Refining a minibinder against a Kocuria lipocalin-like protein

Target, a lipocalin-like domain-containing protein from Kocuria: MAISGTWVLHYSWGCTGNYGRTSFDFRAEGTFSGGGFSGSWRQLDGTLLLRFADGPAQYGGTVTGRVGTGAMSTFDGSLNGCWYLIEQGAAGSAEPSDRGADQPADVAGRRAEPGEAAPAELDAAGNRI

Starting minibinder, 75 residues: DIFMDLFKIAAKYGIDAFKKAAKKYKKDKKFLKKAVKQAELWLEILDLMDPDDKQVKKEKKVYKSIKNVLKDLLQ

This is the structural model for those sequences.
């Protein structure tokens, strides 16, 4: 089933475990918008790809049910990060707060390349704030 | 994502470096077919963006080159 409706993106440039958050509405024509951002997406066999119109970031990963996980980078790999995506209302079960251990595991070993600028504050699209 | 990491080689080090890296998968036709499909997905994504944007043009050119290399390995 294609991704649709409102999802909350959690993103961590450098895979540091410090996540920013923003919400997107995914539309059937392959666009998304929310949080002051917009972009395009495609999905095939659980793989989700996103490209922001407002910045350099491209996201790639897997969506299973109401949860997605993956990595993002700039096109040339100058910045790298980790992300997960949760459908709005997915944590609406009786115990959403006790699911901290259920958030998608970071892809271990994903590090910024040597000489890459450490992201002090970057938004979901990879722009400096 | 192994495909994004592989494609990033072309963006960062050029198409010849990508070709060398992709040859490791020469005998894995299922992987190569999936890689072609993912390159096609990126091209579809970019087709929804501003066609006059310099970065969009650059990315399209690289993904088209990636797709051609992968298709040659499938022959």
């Amino acid at each position: 089933m294609a991704i649709s409706g409102t999802w909350v993106l959690h993103y961590s440039w450098g895979c540091t475990g410090n996540y920013g958050r923003t919400s997107f509405d995914f539309r059937a024509e392959g666009t998304f918008s929310g949080g002051g951002f917009s972009g395009s997406w495609r999905q095939l066999d659980g793989t989700l790809l996103l490209r922001f119109a407002d910045g350099p970031a491209q996201y790639g990963g897997t969506v299973t049910g109401r949860v997605g996980t993956g990595a993002m980078s700039t096109f040339d790999g100058s910045l790298n990060g980790c992300w997960y995506l949760i459908e709005q209302g997915a944590a609406g079960s009786a115990e959403p707060s006790d699911r901290g251990a259920d958030q998608p595991a970071d892809v271990a070993g994903r590090r910024a390349e040597p000489g890459e600028a450490a992201p002090a504050e970057l938004d979901a699209a990879g722009n400096r704030i | 994502d192994i495909f994004m990491d592989l494609f990033k080689i072309a963006a960062k080090y050029g198409i010849d470096a990508f070709k060398k890296a992709a040859k490791k998968y020469k005998k894995d036709k299922k992987f190569l077919k999936k890689a072609v499909k993912q390159a096609e997905l990126w091209l579809e994504i970019l087709d929804l963006m501003d066609p006059d944007d310099k970065q969009v043009k650059k990315e399209k050119k690289v993904y088209k080159s990636i797709k051609n290399v992968l298709k040659d390995l499938l022959q």

The site lay across several target strands and a neighbouring loop. Binder helix 3 set Leu41, Trp42 and Ile45 around target Leu49, while helices 1 and 4 met target Gln58 and the loop residue Phe75. Binder Glu44 and Glu59 formed salt bridges with target Arg42 and Arg51, respectively. All structures were modelled, and their effects on binding were calculated rather than measured.

Each mutant was built on and compared with the working design, the best sequence so far, which changed only when a mutant improved on it.

The first mutant, p.Met4Asp with p.Lys37Arg, was predicted to bind far worse. Binder Met4 had rested on target Gln58, and binder Lys37 on target Leu44; afterwards no reliable complex emerged. Putting a charge in place of methionine may have been costly, but the substitutions were not tested separately.

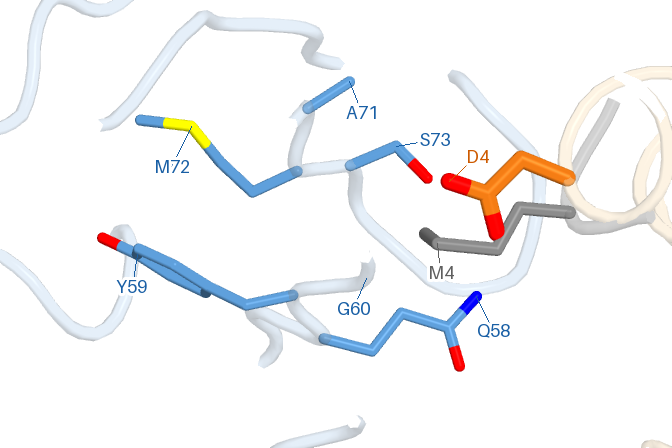
Substitution p.Met4Asp overlaid on the earlier pose, with the old side chain gray, the new one orange and target residues, including Gln58 and Met72, blue. Each close-up shows one of several predicted models, with close polar atoms joined by dashes; only those that persist from model to model count as bonds in the text.

With p.Asp5Glu and p.Gln55Glu, computed binding went down steeply. Binder Asp5 had made no consistent contact, and binder Gln55 had only grazed target Arg51 and Phe75. The mutant's placement was uncertain, and those sparse contacts did not explain why.

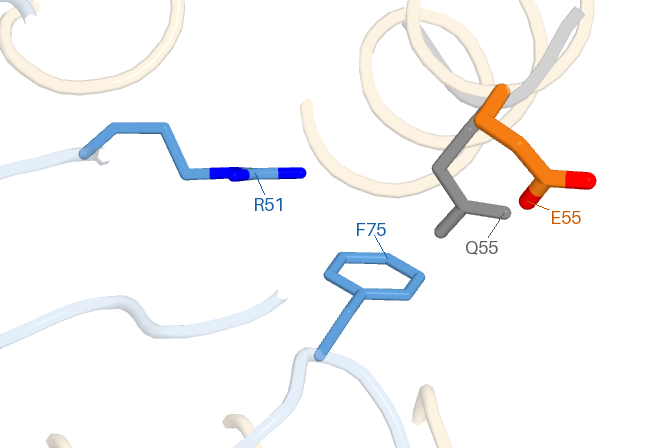
Substitution p.Gln55Glu overlaid on the earlier pose, near target Arg51 and Phe75.

The calculation strongly disfavored p.Ala11Leu. Binder Ala11, in helix 1, had sat against target Phe75, whereas the leucine mutant could not be placed reliably. The gap probably had no room for a larger side chain.

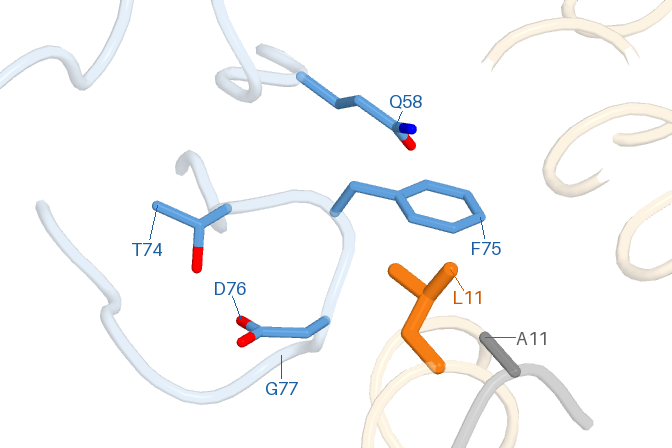
Substitution p.Ala11Leu beside target Gln58 and residues Thr74 to Gly77.

The p.Ala11Gly mutant was predicted to bind better and became the working design. Glycine only brushed target Phe75 and Asp76, but binder Met4 gained contact with target Met72, and binder Lys8 with target Ser73. Removing the methyl group may have let helix 1 settle closer, outweighing glycine's usual cost to helix stability.

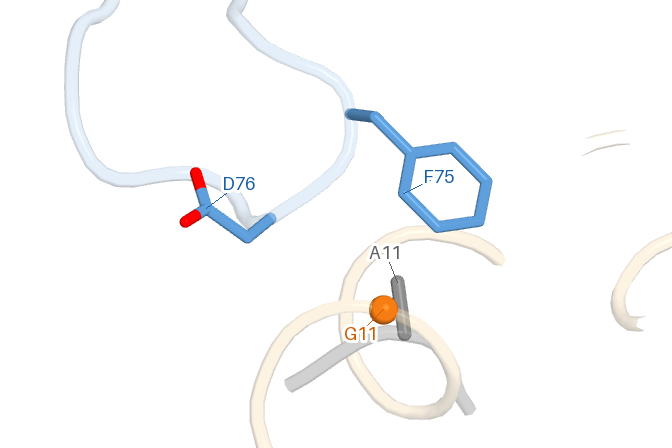
Substitution p.Ala11Gly beside target Phe75 and Asp76.

Pairing p.Gln55Val with p.Glu59Tyr sent computed binding far down. In binder helix 4, Glu59 had bridged to target Arg51 and leaned on target Phe75; the mutant had no convincing arrangement. Losing the negative charge was a plausible cause, though valine could have contributed.

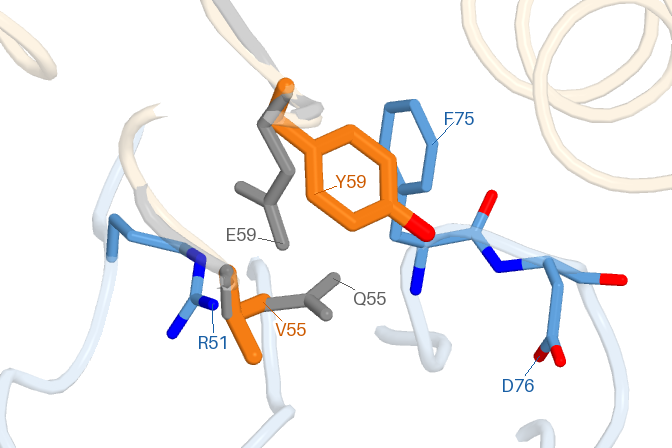
Substitutions p.Gln55Val and p.Glu59Tyr overlaid on the earlier pose, near target Arg51, Phe75 and Asp76.

For p.Gln38Glu, the prediction was much worse binding. Binder Gln38, in helix 3, had skimmed target Thr47 and Leu49, and the mutant's contacts could not be established. Glutamate has nearly the same shape, so a charge beside a hydrophobic patch was the likely difficulty.

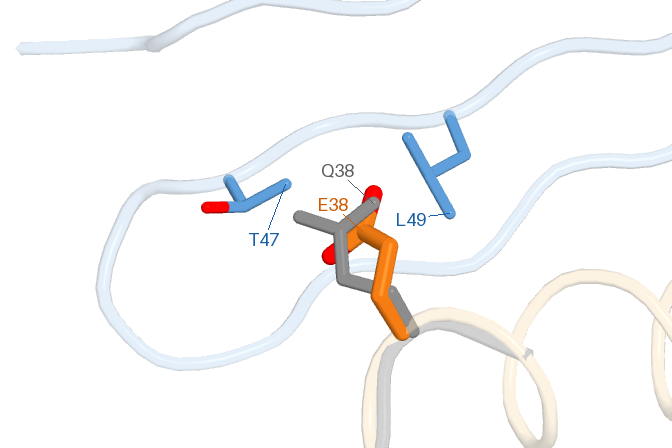
Substitution p.Gln38Glu overlaid on the earlier pose, near target Thr47 and Leu49.

Computed binding went down sharply with p.Glu59Arg. The acidic partner of target Arg51 became another positive residue, and no dependable complex resulted. Attraction had presumably turned into repulsion.

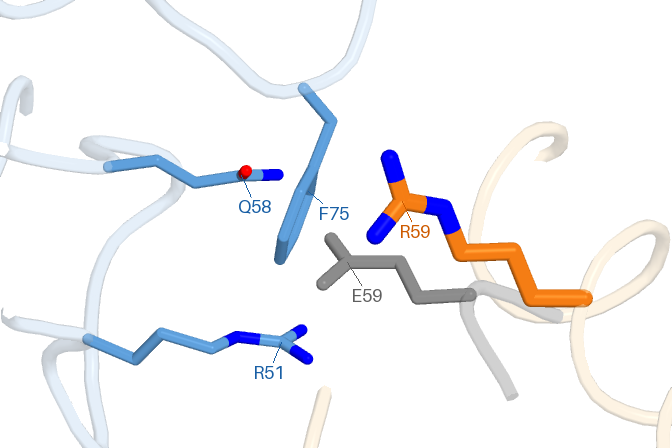
Substitution p.Glu59Arg beside target Arg51, Gln58 and Phe75.

The double mutant p.Glu44Arg with p.Glu59Arg was heavily disfavored by the calculation. It reversed the charges facing target Arg42 and Arg51 and left the pose unresolved. Since p.Glu59Arg was damaging alone, this said little about binder position 44.

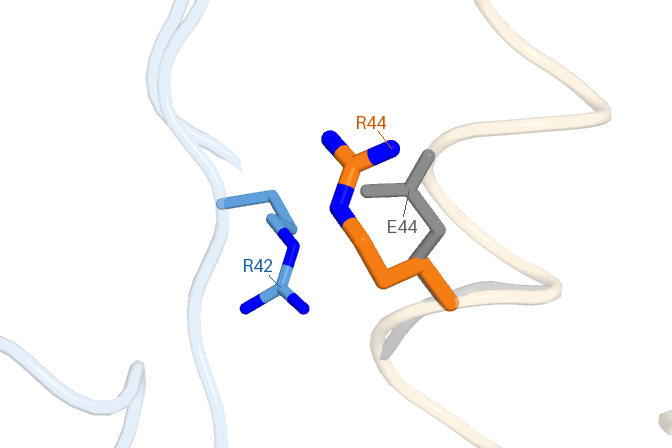
Substitution p.Glu44Arg overlaid on the earlier pose, near target Arg42.

With p.Trp42Val, the design was predicted to bind far worse. Tryptophan had covered target Leu49, Leu50 and Gln58, whereas valine scarcely reached Leu49. Binder Met4 also lost target Tyr59 and Met72, and binder Lys8 lost target Ser73, suggesting that the large ring helped seat helix 1. A new hydrogen bond from binder Glu59 to target Gln58 did not compensate.

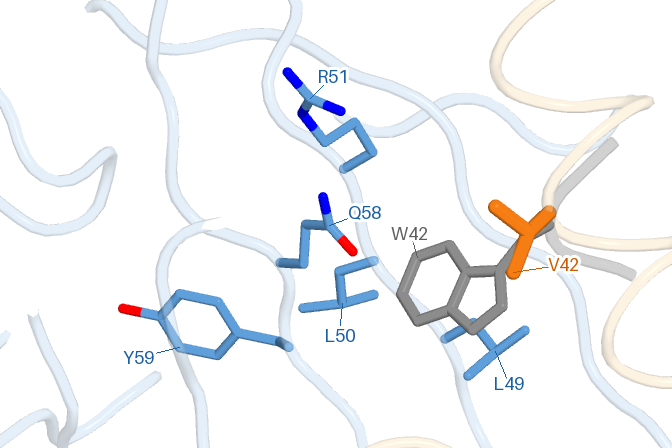
Substitution p.Trp42Val beside target Leu49, Leu50 and Gln58.

Together, p.Gln55Glu and p.Tyr63Asp drove computed binding far down. Binder Tyr63 had hydrogen-bonded to target Gln58 and lain against target Phe75; the mutant gave no trustworthy interface. Aspartate lacks tyrosine's reach and aromatic surface, but its effect could not be separated from that of p.Gln55Glu.

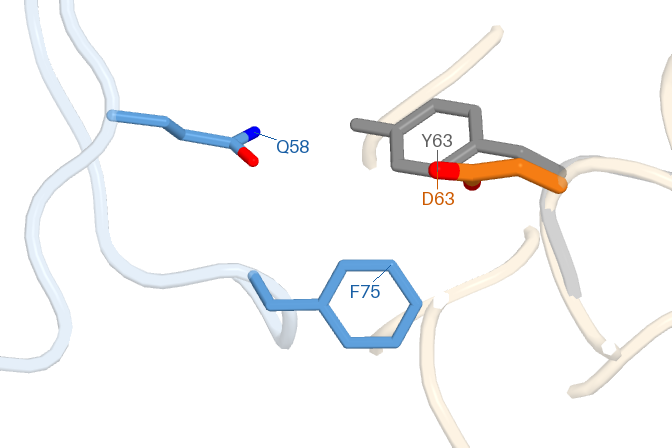
Substitution p.Tyr63Asp overlaid on the earlier pose, near target Gln58 and Phe75.

The calculation favored p.Asp1Met with p.Leu48Gln, and both entered the working design. At the binder's N terminus, Asp1 had hardly met target Gly60, while Met1 made a backbone hydrogen bond to target Thr47. Binder Leu48 had rested on target Gly30 and Ser40; glutamine instead hydrogen-bonded to target Ser40, Arg42 and the backbone of Glu29. Binder Ile45 also gained a backbone hydrogen bond to target Ser40. An amide seemed to suit this polar edge, though either substitution could have supplied the gain.

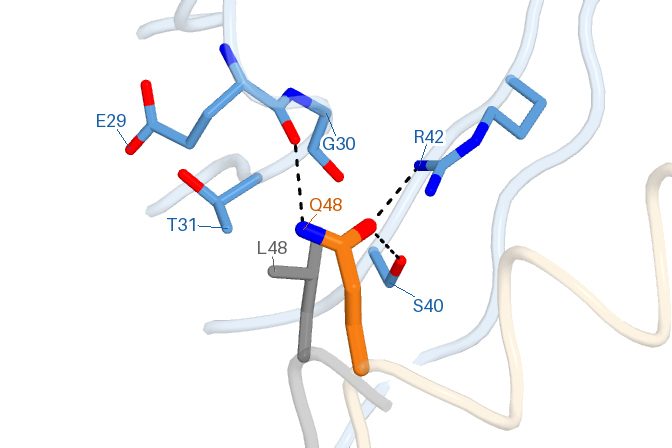
Substitution p.Leu48Gln beside target Glu29, Ser40 and Arg42.

Much worse binding was predicted for p.Glu44Ala. Binder Glu44 had lain along target Arg42 in a salt bridge, which alanine cannot form, and the complex became uncertain. This single substitution suggested that the pairing mattered in its own right.

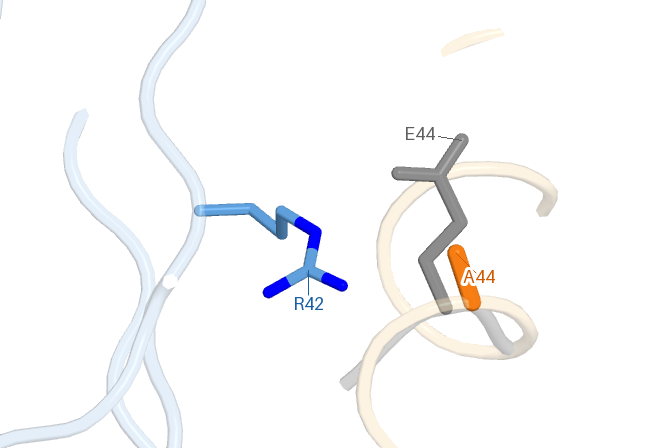
Substitution p.Glu44Ala overlaid on the earlier pose, near target Arg42.

The p.Gln55Phe mutant was strongly disfavored by the calculation. Glutamine had made only glancing contact with target Arg51 and Phe75, and phenylalanine yielded no settled pose. The ring might have crowded the nearby salt bridge, but the contacts gave no clear explanation.

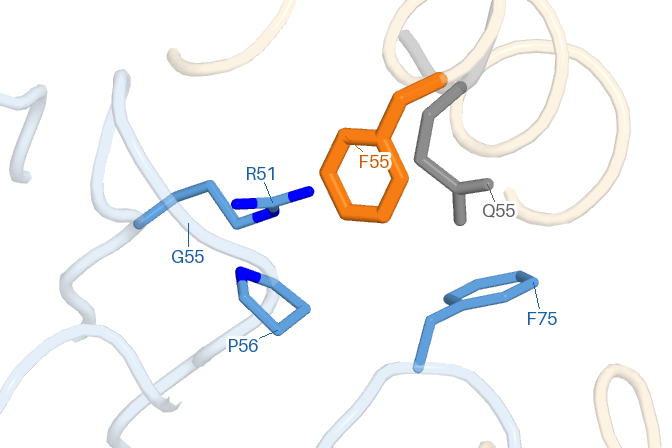
Substitution p.Gln55Phe overlaid on the earlier pose, near target Arg51, Pro56 and Phe75.

On introducing p.Glu59Gln, computed binding went down markedly. Glutamine kept roughly the shape of the glutamate facing target Arg51 and Phe75, yet no reliable interface remained. Alongside the arginine result, this pointed to a need for the negative charge itself.

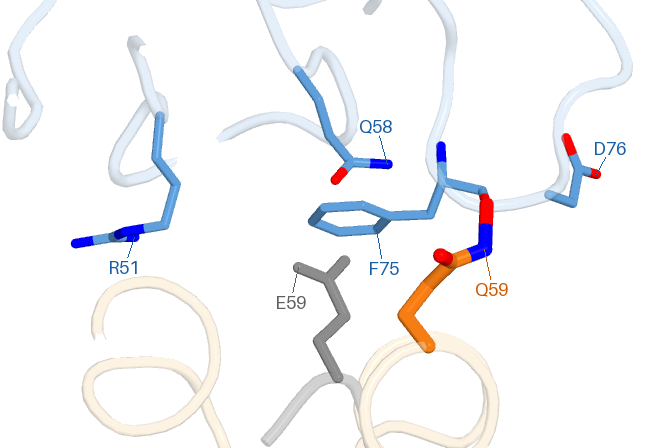
Substitution p.Glu59Gln beside target Arg51, Gln58 and Phe75.

With p.Lys8Asn and p.Gln38Ile, computed binding went up, and both were kept. Binder Lys8 had touched target Ser73 and Gly77 and hydrogen-bonded to target Asn80. The shorter asparagine hydrogen-bonded to target Ser73 and the backbone of Thr74 and Phe75, while nestling against Asp76 and Gly77 in the same loop. Binder Gln38 had by then rested on target Leu49, whereas isoleucine only grazed target Thr47 and Leu49.

Elsewhere, binder Met1 gained packing with target Leu49 and Gly60, and binder Met4 with target Ser73, while binder Ile45 and Gln48 lost their hydrogen bonds to target Ser40. Asparagine's fit to the loop was a plausible source of the improvement, but neither substitution was tried alone.

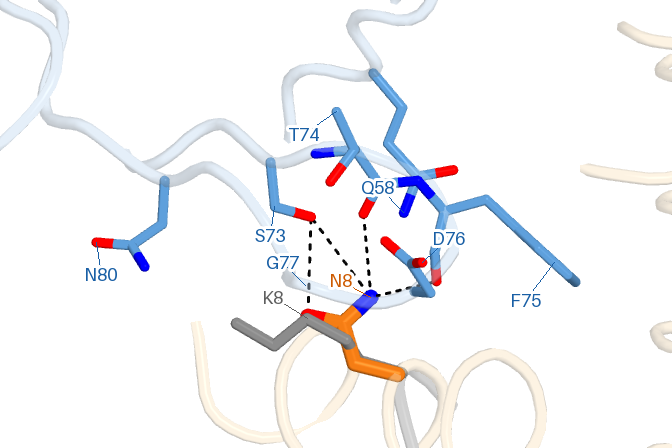
Substitution p.Lys8Asn beside target Ser73 to Gly77 and Asn80.

The mutant carrying p.Gln55Val and p.Glu59Lys was predicted to bind far worse. Lysine replaced the acid facing target Arg51 with a like charge, and the binder's position became unclear. Repulsion fitted the earlier results, although valine's share remained unknown.

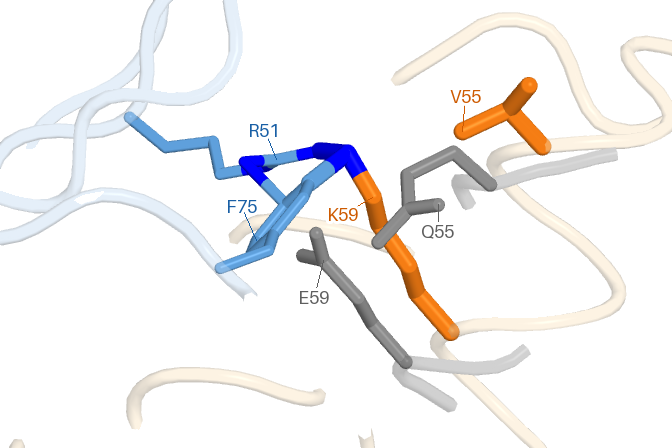
Substitutions p.Gln55Val and p.Glu59Lys beside target Arg51 and Phe75.

The calculation heavily disfavored p.Ile38Thr with p.Glu59Arg. Binder Ile38 had been marginal to the interface, while binder Glu59 had paired with target Arg51; no credible complex followed. The charge reversal probably sufficed, leaving threonine's effect open.

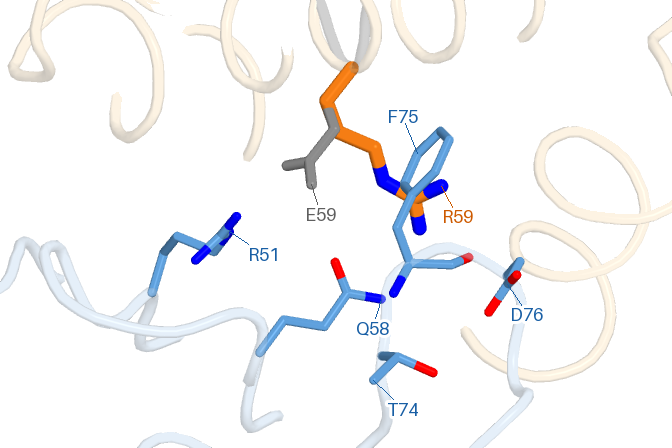
Substitution p.Glu59Arg overlaid on the earlier pose, near target Arg51, Gln58 and Phe75.

Computed binding went far down with p.Ile45Ala. Isoleucine had spanned target Ser40, Trp41, Arg42, Leu49 and Arg51, while alanine offered only a backbone hydrogen bond to Ser40. Binder Trp42 gained contact with target Arg51, and binder Glu44 a backbone hydrogen bond to target Arg42, but these apparently could not replace the lost hydrophobic packing.

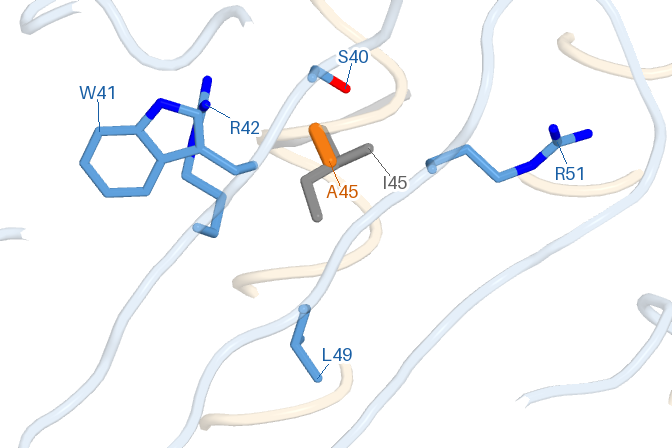
Substitution p.Ile45Ala beside target Ser40, Trp41, Arg42, Leu49 and Arg51.

The best design overall carried p.Asp1Met, p.Lys8Asn, p.Ala11Gly, p.Gln38Ile and p.Leu48Gln. It was predicted to bind far better than the start, with a confidently modelled interface.

Final sequence: MIFMDLFNIAGKYGIDAFKKAAKKYKKDKKFLKKAVKIAELWLEILDQMDPDDKQVKKEKKVYKSIKNVLKDLLQ

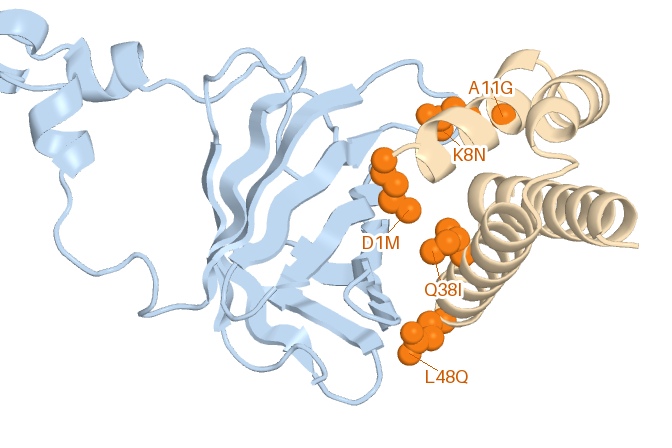
The whole final complex, with the target pale blue, the binder pale orange and side chains that differ from the start as orange spheres.

Against this target, the predictions favored a hydrophobic centre flanked by acids: bulky binder Trp42 and Ile45 over the strands around target Leu49, with binder Glu44 and Glu59 facing target Arg42 and Arg51. Beside target Phe75 they favored minimal bulk, with glycine at binder position 11. Hydrogen-bonding amides at binder positions 8 and 48 appeared in favored mutants, as did Met1 and Ile38, though always as paired substitutions. Binder Met4, Leu41, Val62 and Tyr63 supplied further packing whose individual worth was not isolated. The calculations argued against shrinking the hydrophobic centre, removing either acid, or giving the binder a leucine at position 11, a glutamate at 38 or a phenylalanine at 55.